The target was a DUF4267 domain-containing protein from Actinomycetes.

Target sequence: MNRSEQQLTRLATAHGLFNLVGGLWPAVSVRAFELVFGRKTDRWLQRTTGGLLAGIGWAQLRASAEGDWRQARRIGAVAATTLLAIDLLYVPKGRIGKVYLADAACEAAWLAAWAVKTRNR

Starting binder sequence: DDDDDDDDELLDLAYNMTKSRNTEFFKGVIEERNPGLDDETAEEIAEAPAKEMTDAGLKLVKKVLKR

The two are predicted to dock like this:
């Protein structure tokens, strides 16, 4: 595996970490999340989206361990594009809006990283 | 002499991005529970739990990458 493919594989690991942690936090800490936010009507949606995102992160990490950076890129780009679009379309006002904008910046950074590392091949 | 530099840089970037997102999350929690608390103080308080969560995530990543 050449240096460019090693970098792409490492990007897959980095992006997979981001998605795994971002998804698992709501699923693992549901009680802490509910105690803080109290959003009972959104619980199903939060658990579902968190679990799916964590699954994407896990799949990216497994693809990385198997040397399949192309699969990790495909999965990660779809997830990052979707999250970026949602973050930008549904930015709430106030302090919660800052969380959405912070995630949007991260998702854009992942998409840019994939584009740059792929082009430098 | 530089093959590992890109690896460290990307992993550091992922760590910091993840920690930053977690910090904004905990900061929002703290500010909701403590109206009137200034933004900088809330961020400072949020960084410790954000770091702990991100560190735990990194340990999990290492386990997923094994085998």
């Amino acid at each position: 595996m050449n240096r460019s493919e090693q970098q792409l594989t490492r990007l897959a690991t980095a992006h997979g970490l981001f998605n795994l942690v971002g998804g698992l936090w709501p699923a693992v800490s549901v009680r802490a999340f509910e105690l803080v936010f109290g959003r009972k009507t959104d619980r199903w949606l939060q658990r579902t989206t968190g679990g799916l995102l964590a699954g994407i992160g896990w799949a990216q990490l497994r693809a990385s361990a198997e040397g399949d950076w192309r699969q990790a890129r495909r999965i990660g780009a779809v997830a990052a594009t979707t999250l970026l679009a949602i973050d930008l379309l549904y930015v709430p006002k106030g302090r919660i809006g800052k969380v959405y904008l912070a995630d949007a910046a991260c998702e854009a950074a992942w998409l840019a990283a994939w584009a740059v590392k792929t082009r430098n091949r | 002499d530089d093959d590992d530099d890109d690896d460290d840089e990307l992993l550091d970037l992922a760590y910091n991005m993840t920690k930053s997102r977690n910090t904004e999350f905990f900061k929002g929690v703290i500010e909701e529970r403590n109206p009137g608390l200034d933004d900088e103080t809330a961020e400072e308080i949020a960084e410790a739990p954000a770091k702990e969560m991100t560190d735990a995530g990194l340990k999990l990543v290492k386990k997923v990458l094994k085998r």

All structures and binding outcomes described here were predicted by computation, and none was measured in an assay.

The first candidate changed D to Q at position 6 and E to Q at position 32 of the starting binder, the initial reference. D6 had hydrogen-bonded to target Q7, and E32 had formed a salt bridge with target R95. Where these edits were made, predicted affinity was preserved, and the reference stood. Binder Q6 only grazed target Q7, and Q32 grazed target L35. The original polar links were apparently dispensable, perhaps because water competes well for such groups.

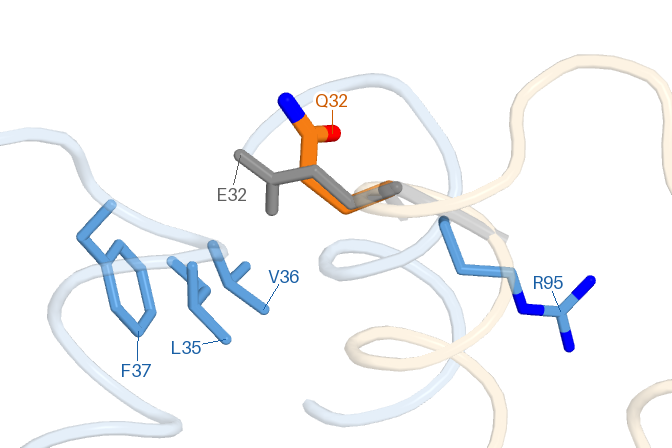
E to Q at position 32 is shown with target L35, V36, F37 and R95, with the old side chain gray, the new one orange and target residues blue. Dashes in these pictures mark polar contacts in a single prediction; the text follows the consensus of the predictions, so the two can differ.

The next candidate combined A to G at position 14 with F to M at position 25. Binder A14 had rested against target A14 and W110, and F25 against target W25 and F33. Versus the reference, this variant was predicted to be the stronger binder, and it became the new reference. G14 made only light contact, M25 kept target W25, and binder L10, V29 and L65 gained contacts. A smaller residue and a more flexible one may have let the helices settle closer, though neither edit could be credited alone.

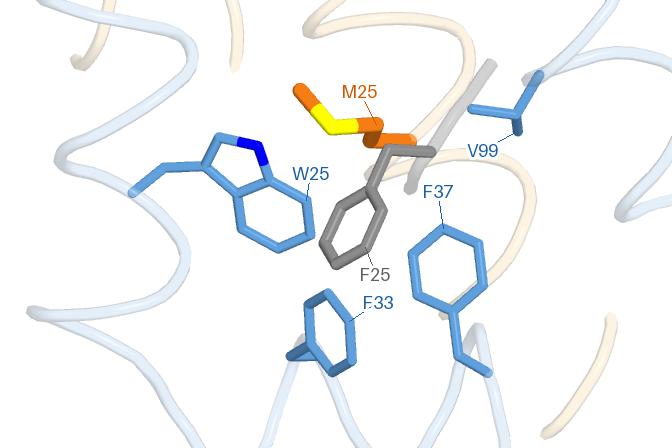
F to M at position 25 is shown with target W25, F33, F37 and V99.

M to Q at position 53 replaced a side chain in the binder's second helix that lay against target W25. After this edit, computed affinity was about the same, and M53 was retained. Q53 still lay against the tryptophan and added a hydrogen bond to it. Glutamine has a reach similar to methionine's, and the new bond may have just repaid the cost of removing an amide from water.

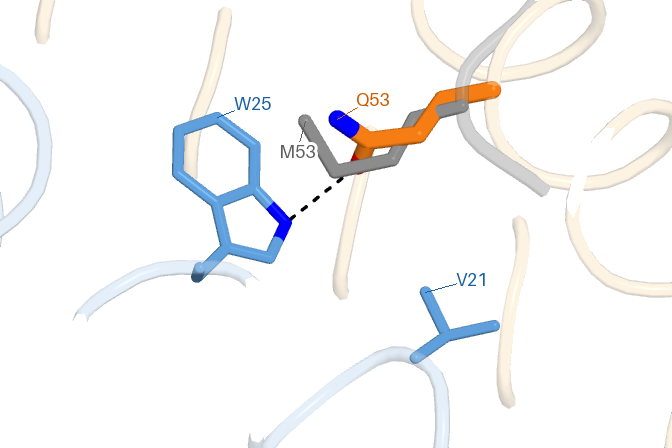
M to Q at position 53 is shown with target V21 and W25.

V to Y at position 29 enlarged a first-helix residue that touched target L35 and V36. The edit seemed to do little to predicted binding and was not kept. Y29 held on to target L35 but lost V36, suggesting that the ring was accommodated without adding useful nonpolar contact.

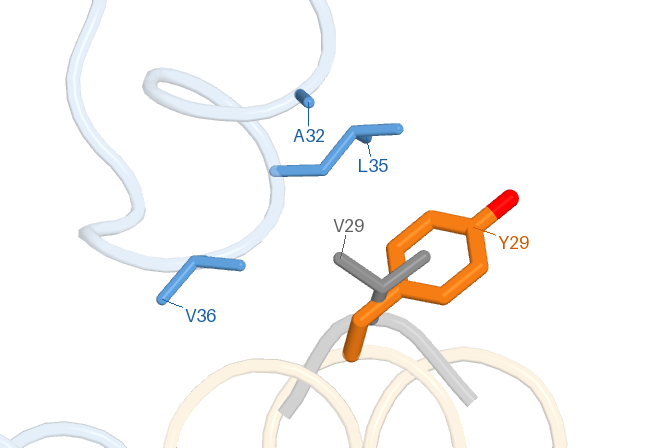
V to Y at position 29 is shown with target A32, L35 and V36.

Another candidate made L to F at positions 10 and 60. Binder L10 had contacted target Q7, R10, L11 and K117, while L60 had contacted target L20. In this variant, modelled binding was far weaker than in the reference, so both leucines stayed. The phenylalanines kept the same partners, but binder V64 lost its packing against target R62 and L65 lost target L61. One or both rigid rings may have pushed the end of the second helix out of place.

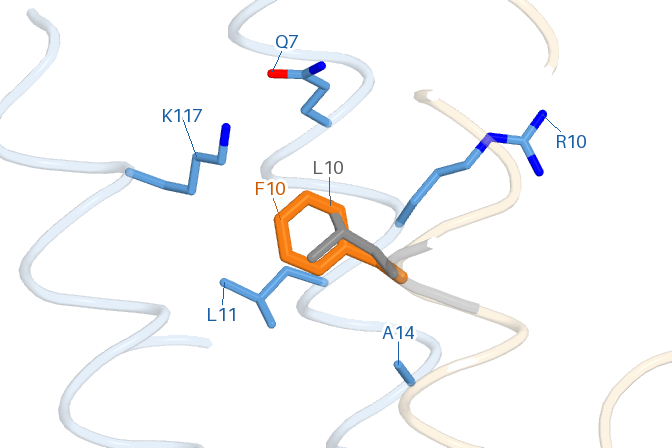
L to F at position 10 is shown with target Q7, R10, L11, A14 and K117.

D to R at position 3 came with R to L at position 21. D3 had only brushed target R3. Binder R21 had packed against target F18 and D103, hydrogen-bonded to the F18 backbone, and formed salt bridges with D103 and E107. Where these edits were made, expected affinity held level, and neither was adopted. The new arginine lay against target R3, and L21 against target G22. Gains elsewhere, including a hydrogen bond from binder N22 to target W25, may have offset the lost polar network.

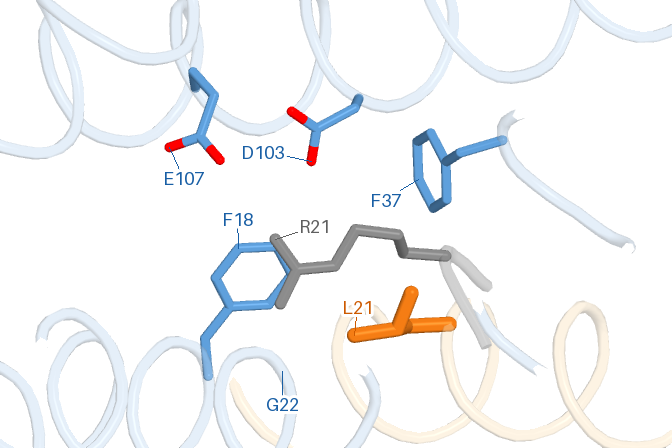
R to L at position 21 is shown with target F18, G22, F37, D103 and E107.

D to I at position 3 was then paired with V to I at position 64. D3 had little contact beyond target R3, whereas V64 sat against target W58, L61 and R62 and hydrogen-bonded to R62 through the backbone. Versus the reference, this candidate was predicted to bind more strongly, and both edits were carried forward. Neither position changed partners, so the contacts did not explain the gain. The extra carbon of I64 may have filled its site better, but its effect was not separated from that of I3.

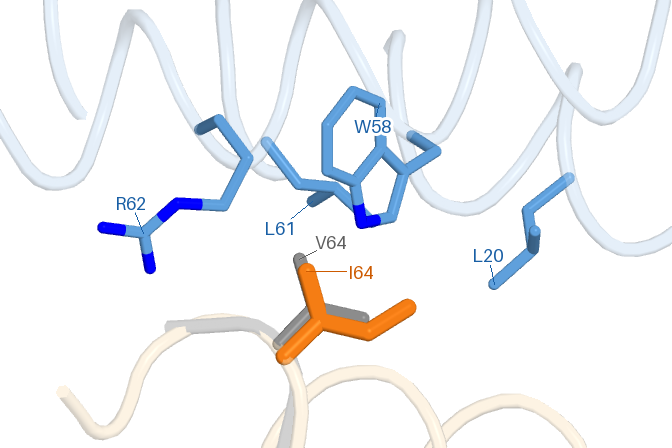
V to I at position 64 is shown with target L20, W58, L61 and R62.

The following candidate made L to A at position 10 and R to N at position 33. L10 had packed against target Q7, R10 and K117, while R33 skimmed target L35. After these edits, predicted affinity was lower, and the reference was unchanged. A10 scarcely reached target L11 and A14, and N33 had no lasting contact. Lost leucine packing was the likelier cause, although both side chains had been shortened.

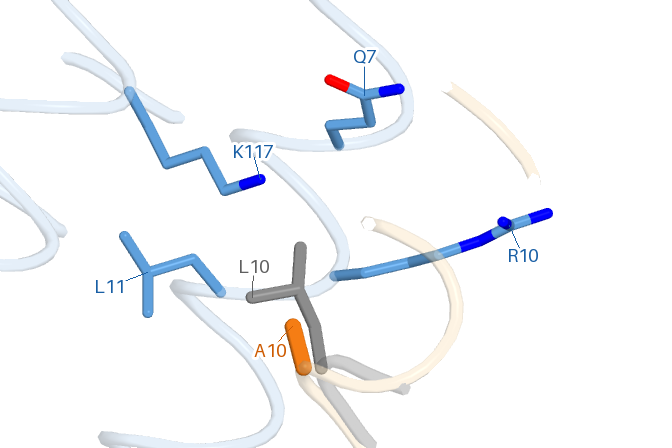
L to A at position 10 is shown with target Q7, R10, L11 and K117.

I to D at position 3 was combined with N to W at position 22. The old residues had lightly touched target R3 and V21, respectively. The pair seemed to hurt predicted binding and was dropped. D3 made no persistent contact. W22 lay against target G22 and W25, while binder M25 moved from target W25 to Y100 and V29 lost target L35 and V36. The tryptophan may have gained its place at its neighbors' expense.

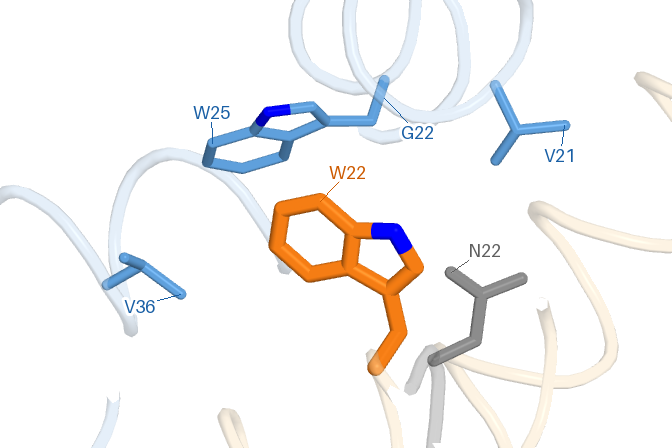
N to W at position 22 is shown with target V21, G22, W25 and V36.

D to E at position 8 accompanied M to V at position 53. D8 had no stable target contact, and M53 touched target V21 and W25. In this variant, computed binding was weaker than in the reference, which remained in place. E8 also stayed clear of the target, and V53 kept only target W25. Since glutamine had been tolerated here, valine's short, branched shape was a plausible cause, though the edit was not isolated.

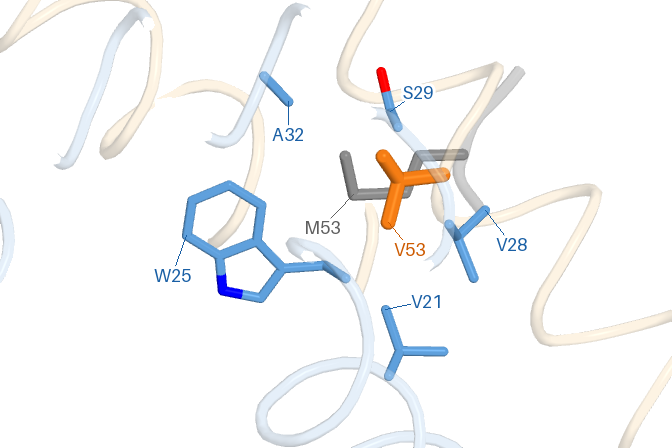
M to V at position 53 is shown with target V21, W25, V28, S29 and A32.

N to W at position 22 was next made alone, replacing the asparagine that grazed target V21. With this edit, predicted affinity fell, and N22 was retained. W22 again met target G22 and W25, and binder M25 again shifted to target Y100. Binder E31 also lost target R95, and M53 lost target V21. This edit was thus harmful by itself in the model, probably by crowding an occupied surface.

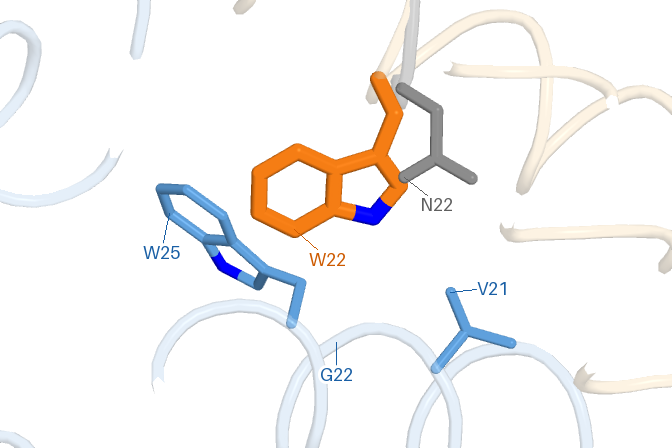
N to W at position 22 is shown with target V21, G22 and W25.

G to A at position 14 came with V to I at position 29. G14 had lain just within reach of target A14, L17 and W110, and V29 against target L35 and V36. Versus the reference, this was predicted to be an equally good binder, and it was not adopted. The restored alanine packed against target A14 and W110, I29 shifted to target A32, and binder R21 lost its salt bridge to target D103. Position 14 apparently had room for a methyl group, so glycine was not clearly required.

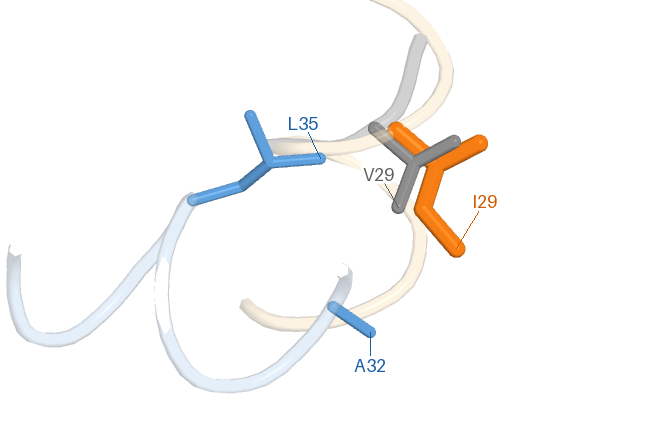
V to I at position 29 is shown with target A32 and L35, with the old binder laid onto the new pose.

R to Q at position 67 altered the binder's C-terminal residue, which had made only glancing contact with target R62. After this edit, predicted affinity was higher, and the candidate became the reference. Q67 formed a backbone hydrogen bond with target R62, and binder D6 gained a salt bridge to target R3. Removing a positive charge beside a target arginine probably eased repulsion and let the tail approach.

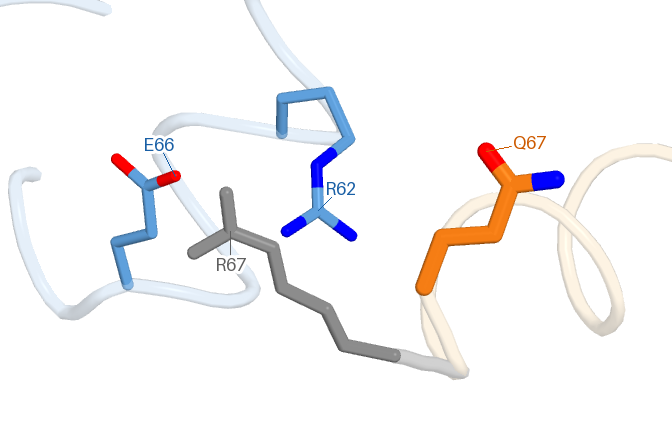
R to Q at position 67 is shown with target R62 and E66.

G to L at position 14 added a side chain where the binder had passed close to target A14, L17 and W110. The edit seemed to hurt predicted binding severely and was rejected. The model could no longer place the binder reliably, so no new contacts could be assigned. Given that glycine and alanine both fitted, leucine was probably too large for the gap.

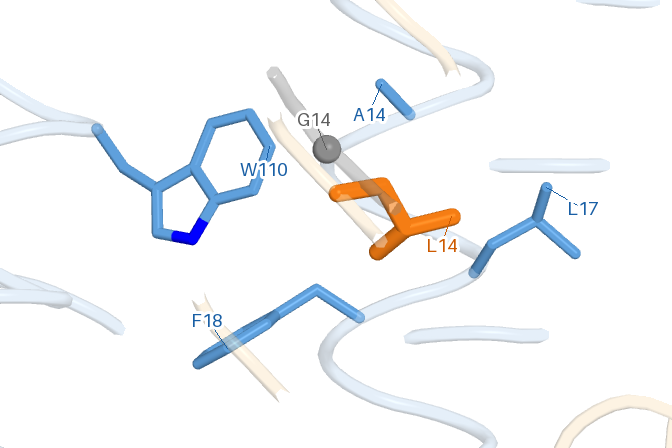
G to L at position 14 is shown with target A14, L17, F18 and W110.

I to L at position 45 and P to I at position 49 changed second-helix residues with no regular target contact. In this variant, modelled binding was weaker than in the reference, and neither edit was kept. The new residues also stayed off the target, while binder V29 lost target A32. Direct contacts explained little, and the edits may have disturbed the binder's own shape.

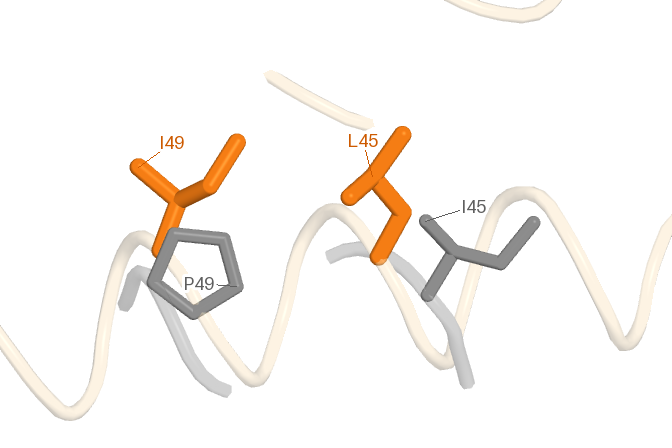
P to I at position 49 and I to L at position 45 are shown, with no target residue close enough to be drawn.

G to A at position 57 added a methyl group where the second helix skimmed target L17, L20 and V21. With this edit, predicted affinity was preserved, and G57 stayed. A57 still only grazed target L17 and V21. Binder N22 gained target W25, while D6 and R21 lost salt bridges and V29 lost target L35. The methyl apparently fitted but brought no net benefit.

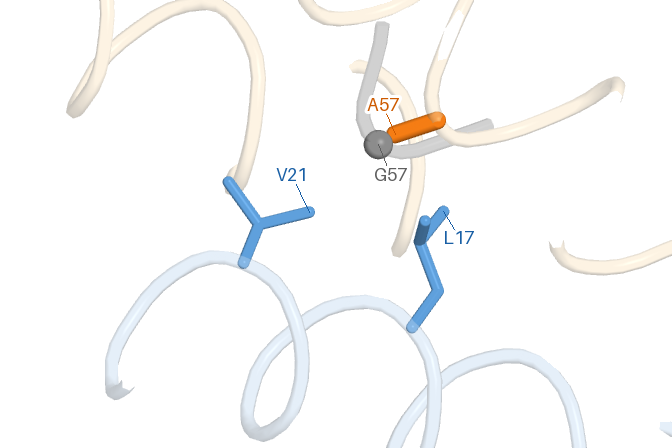
G to A at position 57 is shown with target L17 and V21.

N to W at position 22 was also combined with P to I at position 49. N22 had brushed target V21, and P49 lay away from the interface. Versus the reference, this was predicted to be the weaker binder, and it was set aside. W22 touched target G22, W25 and F37, while I49 remained out of contact. Binder M25 once more left target W25, and Q67 lost its hydrogen bond to target R62, consistent with crowding by the tryptophan.

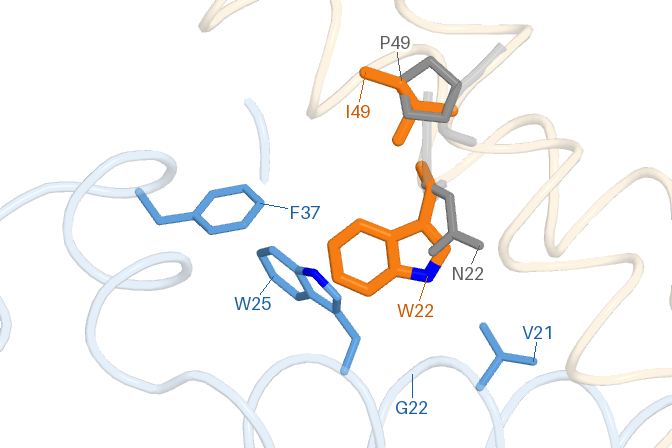
N to W at position 22 and P to I at position 49 are shown with target V21, G22, W25 and F37.

V to F at position 29 was paired with T to S at position 54. V29 had contacted target A32, L35 and V36, whereas T54 had no consistent target partner. After these edits, predicted affinity was much lower, and the reference stood. F29 touched target W25, L35 and V36, and S54 stayed out of contact. Tyrosine had been tolerated at position 29 in an earlier reference, so ring size alone was a poor explanation. The serine may have contributed, but the contacts left the cause unresolved.

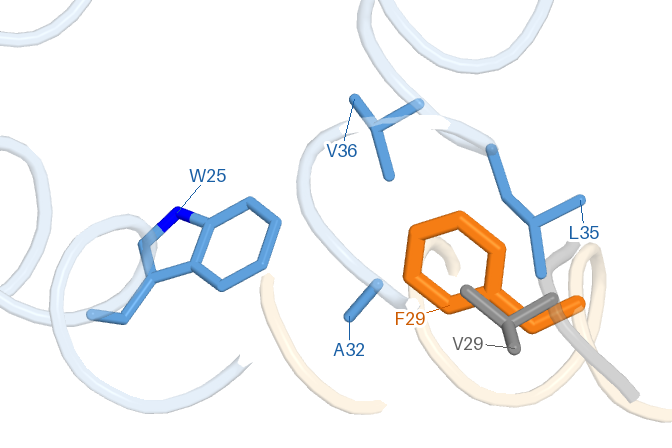
V to F at position 29 is shown with target W25, A32, L35 and V36.

The best design carried D to I at position 3, A to G at position 14, F to M at position 25, V to I at position 64 and R to Q at position 67. It was predicted to bind far better than the starting design, with a confidently modelled interface.

Final binder sequence: DDIDDDDDELLDLGYNMTKSRNTEMFKGVIEERNPGLDDETAEEIAEAPAKEMTDAGLKLVKKILKQ

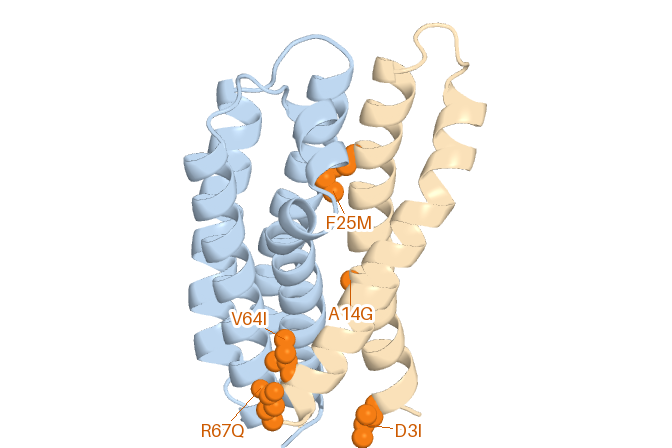
The whole final complex is shown with the target pale blue, the binder pale orange and the side chains that differ from the start as orange spheres.

The predictions favored two helices presenting mostly medium-sized nonpolar side chains. On the binder's first helix, L10 met target Q7, R10 and K117, M17 met target F18, C106 and W110, M25 met target W25, and V29 met target A32, L35 and V36. On the second, M53 also met target W25, while L60, V61, I64 and L65 covered the patch around target L20, W58 and L61. Several of these, including M17 and V61, were never varied.

The predictions also favored glycine or alanine at binder position 14, a long, flexible side chain at position 53, and glutamine over arginine at position 67, beside target R62. Individual salt bridges, even those of binder R21, appeared replaceable. The clearest things to avoid were leucine at position 14 and tryptophan at position 22. Paired edits further argued for keeping the leucines at positions 10 and 60, and for caution at positions 45, 49 and 54, which lay outside the interface but may have supported the binder's shape.